The target was a cyclodeaminase/cyclohydrolase family protein.

Target sequence: MLIDQKLTEYLENAKRPEPLPGGGSVSAYVGALGAALNIMVYELSVGKKSYEALPEETRKEIVEGVDSLNKIIEDLKPLVDEDSKSFDAVLDAYKLPKETEEEKAARSEAIQKGFIHALKVPLRIAELCVEALDLVETFAKNGNIHAITDVGCGVLMLATGAEGALFNVYINLKSIKDEQARAEYNKEADALLKTARELRDGYLHIVYERLENE

Starting minibinder sequence: RTVEELRRVVEYYELMIEIIQEHKAEAEAAGNDEEAEDLAAELEQYRQLLEEYQRRLKEAERRQ

Here is the predicted structure of the unmutated complex.
Amino acid sequence: MLIDQKLTEYLENAKRPEPLPGGGSVSAYVGALGAALNIMVYELSVGKKSYEALPEETRKEIVEGVDSLNKIIEDLKPLVDEDSKSFDAVLDAYKLPKETEEEKAARSEAIQKGFIHALKVPLRIAELCVEALDLVETFAKNGNIHAITDVGCGVLMLATGAEGALFNVYINLKSIKDEQARAEYNKEADALLKTARELRDGYLHIVYERLENE
Amino acid sequence: RTVEELRRVVEYYELMIEIIQEHKAEAEAAGNDEEAEDLAAELEQYRQLLEEYQRRLKEAERRQ
Repeated sequence: MLIDQKLTEYLENAKRPEPLPGGGSVSAYVGALGAALNIMVYELSVGKKSYEALPEETRKEIVEGVDSLNKIIEDLKPLVDEDSKSFDAVLDAYKLPKETEEEKAARSEAIQKGFIHALKVPLRIAELCVEALDLVETFAKNGNIHAITDVGCGVLMLATGAEGALFNVYINLKSIKDEQARAEYNKEADALLKTARELRDGYLHIVYERLENE
Repeated sequence: RTVEELRRVVEYYELMIEIIQEHKAEAEAAGNDEEAEDLAAELEQYRQLLEEYQRRLKEAERRQ
């Protein structure tokens, strides 16, 4: 399992001309790290005067955000490995018989289903990264000033995880012949990309304002 | 890399070569010379990778 490798081994493997790991796997892990840094900010905030002075509803929102970020991390972890296997359905489909017209048609259908499967893994990575970004607002506004740079770092990692995964969605979309399906996935990918970039820029603005004024 | 991991990489390159050969033949039949040339270059790249990884696999199997 890639997720069980030492960090140095994962890094060395990422440099190779092999799909083990690729950019989607890296994006899933980077996204999980970004989520983890925001949880660390909570851990550094709890018990401080500034945190205890927050409205009870705000503290509840932060705790619920931590619970959600932990779930997102657990969902991202298996995708580190699942990304490296996501193309197997396409490869298996290419092995199918192609001697008769019926066989060629079945093979073509299996190849298309394979590409749809292959794009869904990085699409899920991007979705999870954006879901995590949606949770960061309360951490950026209310988190401990001494850990605000970890919010900023986490925002950069989550946005990178989302957009990095979306490259794999876009490249796989080029192989989808069904125009309606391609348009629907492309619309979803574009919406995720726009949201990731907007949240990143908005939260980085908050982080820099707090660094300057607090 | 384990022997099993290297076998998977070799299989991946073998399949990619077959896929690219098929697409190149289709491009040639359609008269799309630019696409066929691009696929020929890609095919050569995968053949070089396959040769390198077959060598690594043979070395790893000898150590096993």

All structures and binding outcomes described here were computed predictions, not measurements.

With His23→Phe in the binder's first helix, the mutant was predicted to outperform the starting design, and it became the parent sequence. The starting design could not be placed reliably on the target, whereas the mutant took up a defined position, with Phe23 grazing target Tyr94, Phe115 and Ser175. A nonpolar ring may have suited this partly aromatic patch better than histidine, although such light contact was an incomplete explanation.

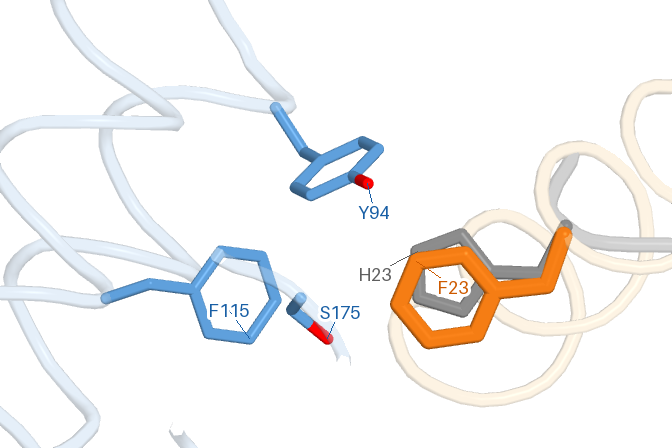
His23→Phe, with the old binder laid onto the new pose, showing the old side chain in gray, the new one in orange and target Tyr94, Phe115 and Ser175 in blue. Throughout, dashed lines are the polar contacts of just the one model drawn; some don't hold up in repeat predictions, and the text doesn't count them.

Following Tyr12→Leu and Tyr13→Ile in the first helix, the binder was expected to bind far less tightly than the parent sequence. Tyr12 had rested against target Pro19, and Tyr13 had hydrogen-bonded to the backbone of target Pro17. The mutant had no dependable binding mode and was dropped. Aromatic rings stack well on proline, and isoleucine cannot replace a hydroxyl's hydrogen bond, so either swap could have loosened the hold on this target loop.

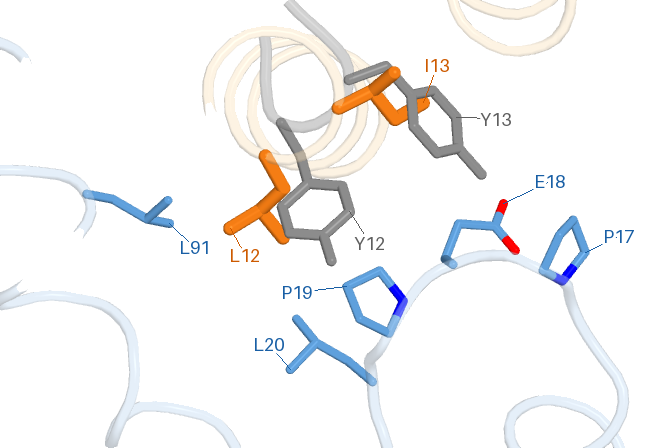
Tyr12→Leu and Tyr13→Ile beside target Pro17, Glu18, Pro19, Leu20 and Leu91.

The Arg8→Tyr mutant had a predicted affinity similar to that of the parent sequence. Arg8, in the first helix, had made no lasting contact, while the tyrosine lay against target Leu20 and hydrogen-bonded to target Asp88. Binder Arg1 also gained a hydrogen bond to the Leu20 backbone. These extra contacts brought no evident benefit, and the swap was not kept.

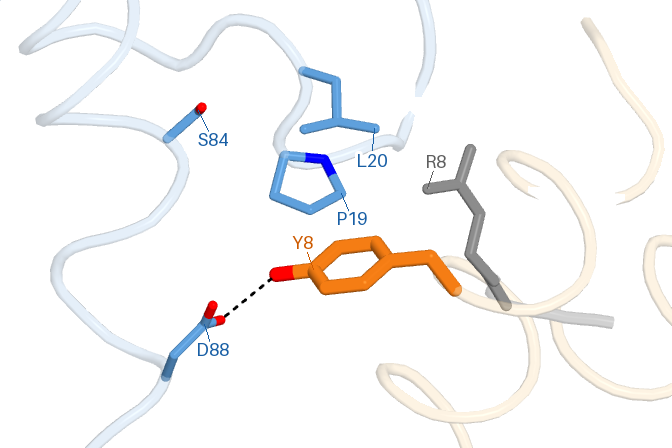
Arg8→Tyr beside target Pro19, Leu20, Ser84 and Asp88.

The affinity of the mutant carrying Arg1→Tyr and Leu15→Lys was estimated to be lower than that of the parent sequence. At the binder's N-terminus, Arg1 had formed a salt bridge with target Glu18 while lying against the like-charged target Arg16. In the first helix, Leu15 had touched target Leu91 and Lys95. The mutant's placement was uncertain, and it was discarded. Losing the salt bridge or bringing a positive charge near Lys95 could each have contributed.

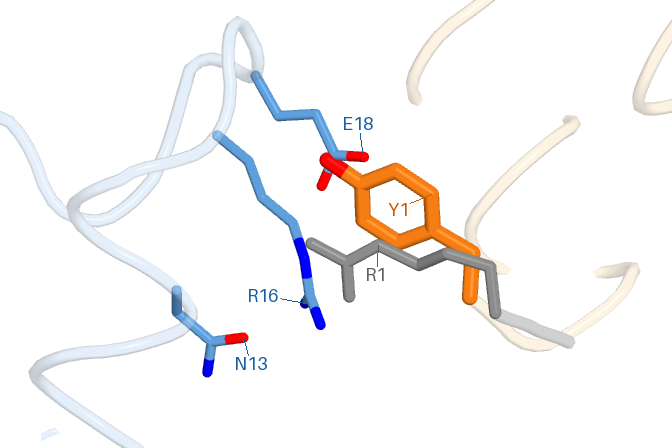
Arg1→Tyr, with the mutant laid onto the earlier pose, beside target Asn13, Arg16 and Glu18.

Computed affinity fell sharply relative to the parent sequence after Arg1→Asp, Tyr13→Asn and Glu26→Trp. No reliable complex emerged, and none of the swaps was retained. Aspartate may have repelled target Glu18, the former partner of Arg1, and asparagine was probably too short to reach the target Pro17 backbone. Binder Glu26, in the first helix, had no persistent contact to lose.

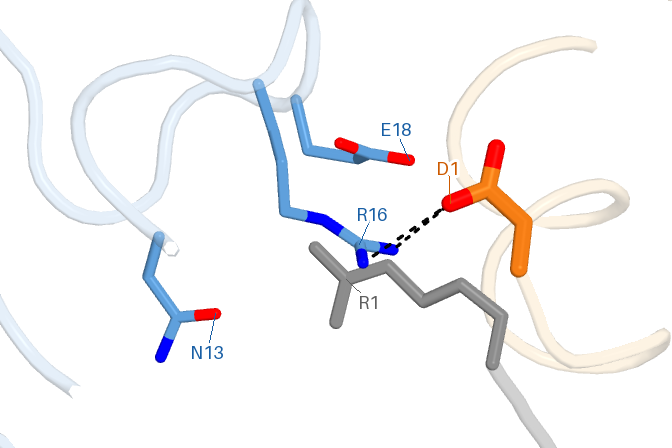
Arg1→Asp beside target Asn13, Arg16 and Glu18.

For predicted binding, the combination of Tyr12→Phe, Tyr13→Leu and Glu22→Ile was strongly detrimental. Glu22, in the first helix, had leaned on target Tyr94 and formed salt bridges with target Lys98 and Arg107, which isoleucine could not supply. Phe12 preserved a ring like the one that had met target Pro19, but Leu13 lacked the hydroxyl that had bonded to target Pro17. The mutant found no settled position and was rejected, with the cost of each swap unresolved.

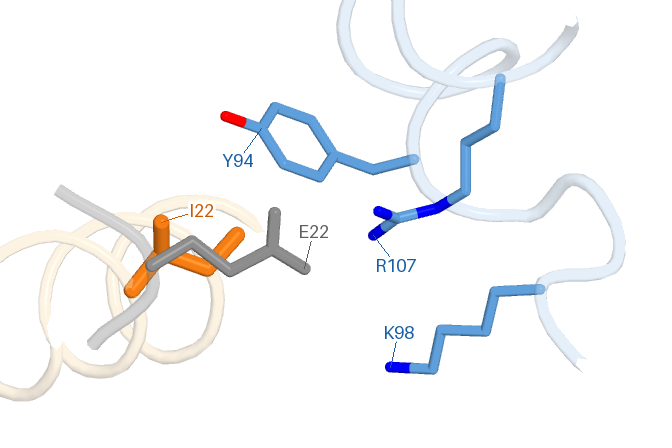
Glu22→Ile beside target Tyr94, Lys98 and Arg107.

With Arg1→Asp and Tyr13→Val in place, the binder was predicted to underperform the parent sequence, which was retained. The binding mode again became uncertain. The new side chains could reproduce neither the salt bridge to target Glu18 nor the hydrogen bond to target Pro17, and either loss may have mattered.

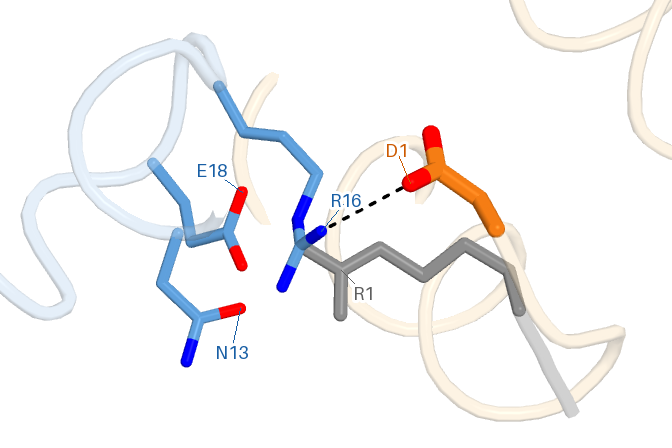
Arg1→Asp with target Asn13, Arg16 and Glu18.

Following Val9→Thr in the first helix, the binder was expected to bind about as tightly as the parent sequence. Valine had packed against target Glu18, which threonine only brushed, while binder Arg1 gained packing with that glutamate and a hydrogen bond to target Asn13. The position appeared to tolerate a polar side chain of similar size, but the swap was not carried forward.

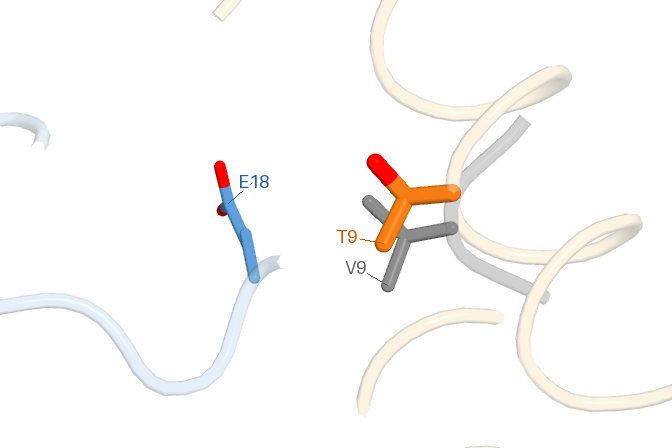
Val9→Thr beside target Glu18.

The mutant combining Arg1→Ser, Val9→Thr and Leu15→Val had higher predicted affinity than the parent sequence and replaced it. Ser1 hydrogen-bonded to target Glu18 in place of the salt bridge, removing a positive charge from beside target Arg16. Thr9 met target Pro19 instead of Glu18, and Val15 kept target Leu91 while trading Lys95 for Tyr94. Elsewhere, binder Arg8 gained a salt bridge to target Asp88 and a hydrogen bond to the target Ser84 backbone, and binder Glu11 settled against target Lys95. Binder Glu22 lost both salt bridges and its packing with Tyr94. Reduced repulsion or a closer fit of the smaller valine could have explained the gain, but this mutant did not separate them.

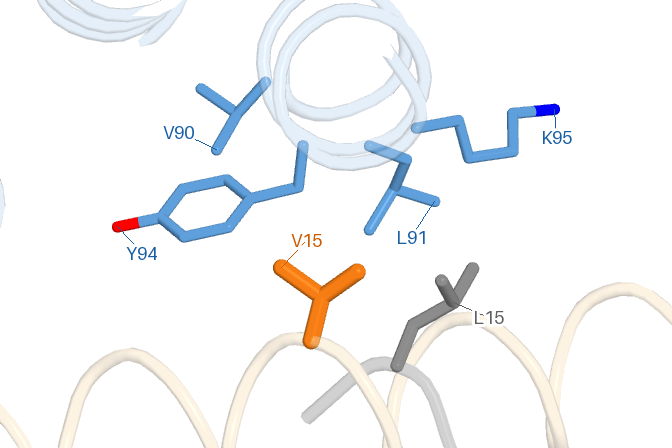
Leu15→Val beside target Val90, Leu91, Tyr94 and Lys95.

The affinity of the mutant carrying Val15→Ala and Phe23→Tyr was estimated to be below that of the parent sequence. Ala15 kept target Tyr94 but lost Leu91. Phe23 had lain against target Lys174 and Ser175, whereas Tyr23 hydrogen-bonded to target Gln112 and touched Phe115 and Lys177. The binder shifted, gaining further contacts with target Tyr94, Ile111 and Phe115 but losing the hydrogen bonds of its Ser1 and Tyr13 and the packing of its Glu11. The gains apparently did not cover the losses, and neither swap was kept.

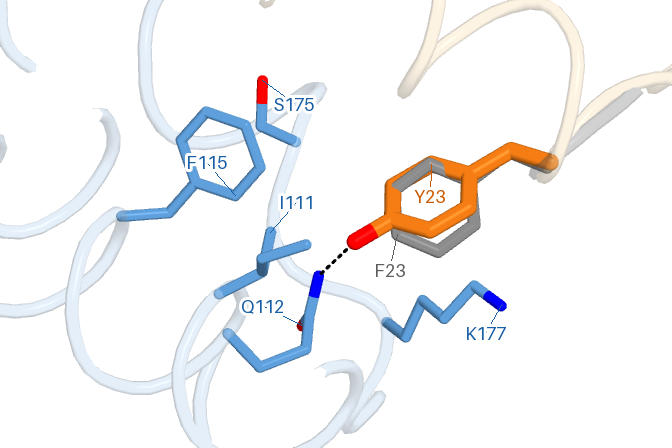
Phe23→Tyr, with the old binder laid onto the new pose, beside target Ile111, Gln112, Phe115, Ser175 and Lys177.

Computed affinity increased after Arg8→Tyr and Glu22→Gly, and this mutant became the parent sequence. Tyr8 gave up the arginine's bond to target Ser84, replaced the salt bridge to target Asp88 with a hydrogen bond, and nestled against target Pro19, Leu20 and Leu91. Gly22 made no lasting contact, where glutamate had hydrogen-bonded to target Tyr94. Target Arg16 gained a hydrogen bond from binder Ser1 and a salt bridge with binder Glu5, although Glu5 also approached the like-charged target Glu18. Tyrosine seemed well suited to a nonpolar patch with an acidic edge, but it had been neutral alone, so the gain may have depended on Gly22 or on the swaps adopted in between.

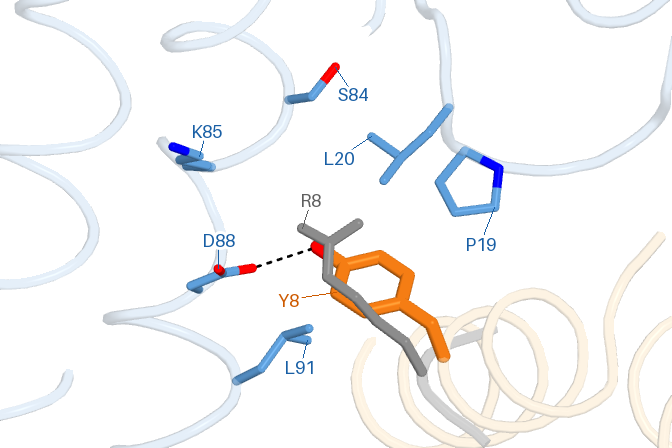
Arg8→Tyr beside target Pro19, Leu20, Ser84, Lys85, Asp88 and Leu91.

For modelled binding, Tyr8→Gln, Tyr13→His and Tyr53→Phe together were highly detrimental. The mutant could not be positioned with confidence, and the parent sequence stood. Tyr53, in the second helix, had touched target Pro17 and Glu18 and hydrogen-bonded to the latter, a bond unavailable to phenylalanine. Gln8 lacked the ring that had covered target Pro19, Leu20 and Leu91, and His13 may have fallen short of the Pro17 backbone. All three swaps thus affected the same target loop.

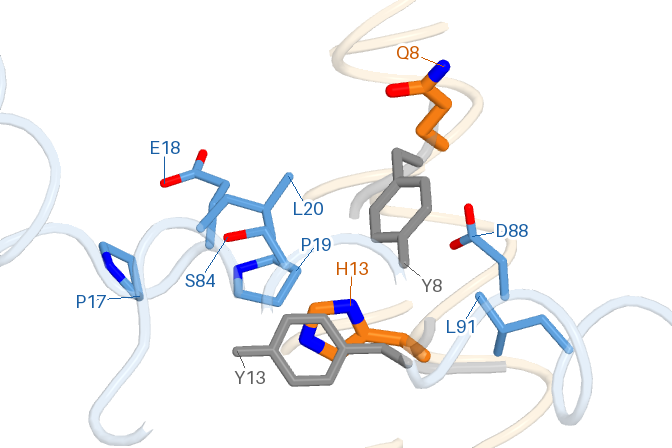
Tyr8→Gln and Tyr13→His beside target Pro17, Glu18, Pro19, Leu20, Asp88 and Leu91.

With Asp38→Arg and Tyr53→His in the second helix, the binder was predicted to outperform the parent sequence, and both swaps were adopted. His53 stayed against target Pro17 and hydrogen-bonded to its backbone, giving up the tyrosine's contacts with target Glu18. Binder position 38 had no consistent contact before or after. The new backbone bond was the more visible explanation, though an indirect effect of the charge reversal could not be excluded.

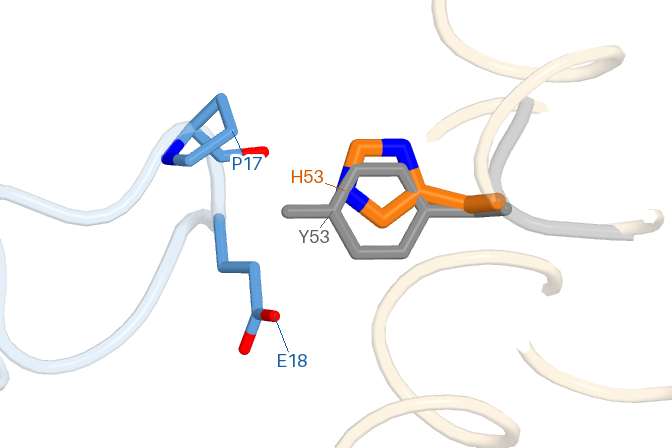
Tyr53→His beside target Pro17 and Glu18.

Following Val15→Leu, the binder was expected to bind far less tightly than the parent sequence. Valine had fitted against target Leu91 and Tyr94, whereas leucine left the complex poorly defined, so valine was retained. Earlier parent sequences had accommodated leucine, which suggested that the interface had since come to depend on the more compact side chain.

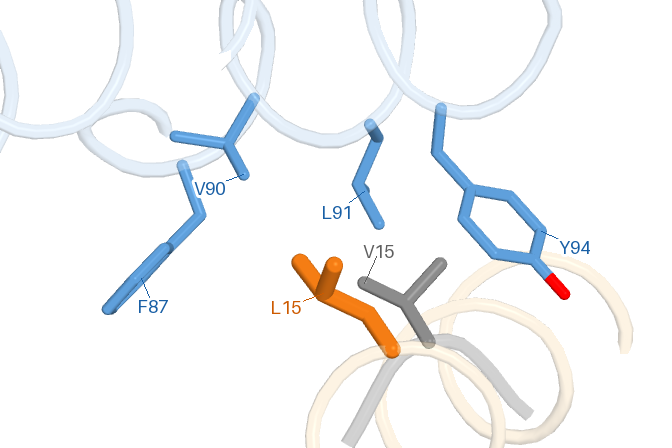
Val15→Leu beside target Phe87, Val90, Leu91 and Tyr94.

The Ser1→Asn mutant had lower predicted affinity than the parent sequence and was set aside. Asparagine kept the hydrogen bond to target Glu18 but lost the one to target Arg16. Binder His53 gained packing with that glutamate, and binder Glu5 no longer sat close to its charge, but neither change evidently compensated. Serine's small hydroxyl may have been better placed to link both target residues.

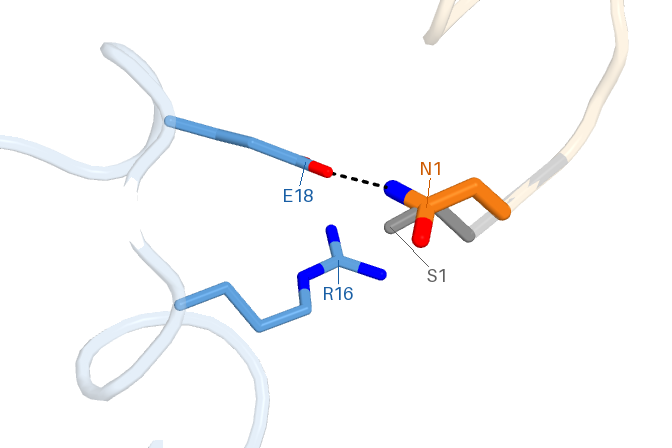
Ser1→Asn beside target Arg16 and Glu18.

The affinity of the mutant carrying binder swaps Ser1→Tyr, Tyr12→Arg and Glu18→Trp was estimated to be far below that of the parent sequence. Tyr1 rested on target Arg16 and Pro17 without serine's hydrogen bonds. Arg12 kept target Phe87 but left Pro19 for a salt bridge with target Glu18. In the first helix, Trp18 kept target Tyr94 and added Ser108 and Ile111, but forfeited salt bridges to target Lys98 and Arg107. The binder shifted, gaining contacts with target Phe115 and Ser175 while its Tyr8 lost target Leu20. The added bulk apparently did not repay the lost interactions, and the mutant was discarded.

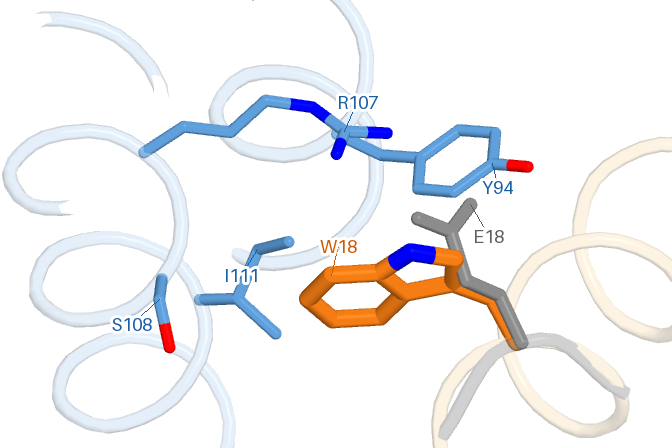
Binder Glu18→Trp, with the old binder laid onto the new pose, beside target Tyr94, Arg107, Ser108 and Ile111.

The best design carried Arg1→Ser, Arg8→Tyr, Val9→Thr, Leu15→Val, Glu22→Gly, His23→Phe, Asp38→Arg and Tyr53→His. It was predicted to bind far better than the starting design, through a confidently modelled interface.

Final sequence: STVEELRYTVEYYEVMIEIIQGFKAEAEAAGNDEEAERLAAELEQYRQLLEEHQRRLKEAERRQ

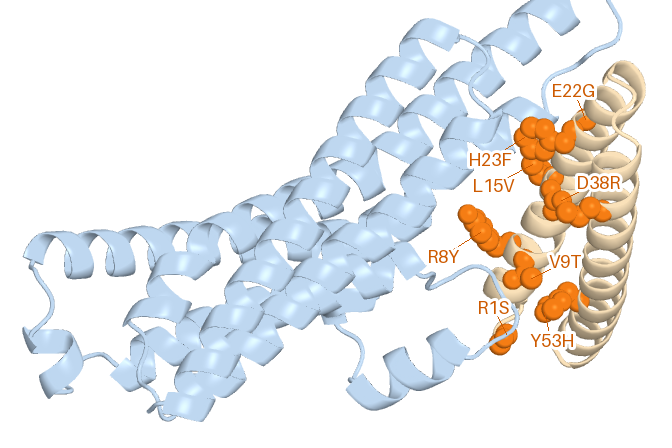
The whole final complex, with the target in pale blue, the binder in pale orange and the side chains that differ from the start as orange spheres.

Overall, the predictions favored a binder whose first helix held the target's Arg16–Leu20 loop with rings and hydrogen bonds. This meant a small hydroxyl at binder position 1, tyrosine at 8 reaching both the loop and target Asp88, an aromatic ring at 12 against target Pro19 and Phe87, and hydrogen-bond donors at 13 and, from the second helix, 53 for the target Pro17 backbone. Along the target's helices, they favored a compact valine at 15 against target Leu91 and Tyr94, and phenylalanine at 23 beside target Lys174 and Ser175. Binder Met16 and Ile19 covered target Phe87, Tyr94 and Phe115, while binder Glu11 and Glu18 paired with target Lys95, Lys98 and Arg107, although none of these binder residues was tested alone. Single swaps argued against leucine at 15 and asparagine at 1 in the refined interface. Combined swaps argued, less directly, against replacing Tyr12 or Tyr13, placing aspartate or tyrosine at position 1, putting alanine or lysine at 15, and exchanging the acid at binder position 18 for a bulky ring.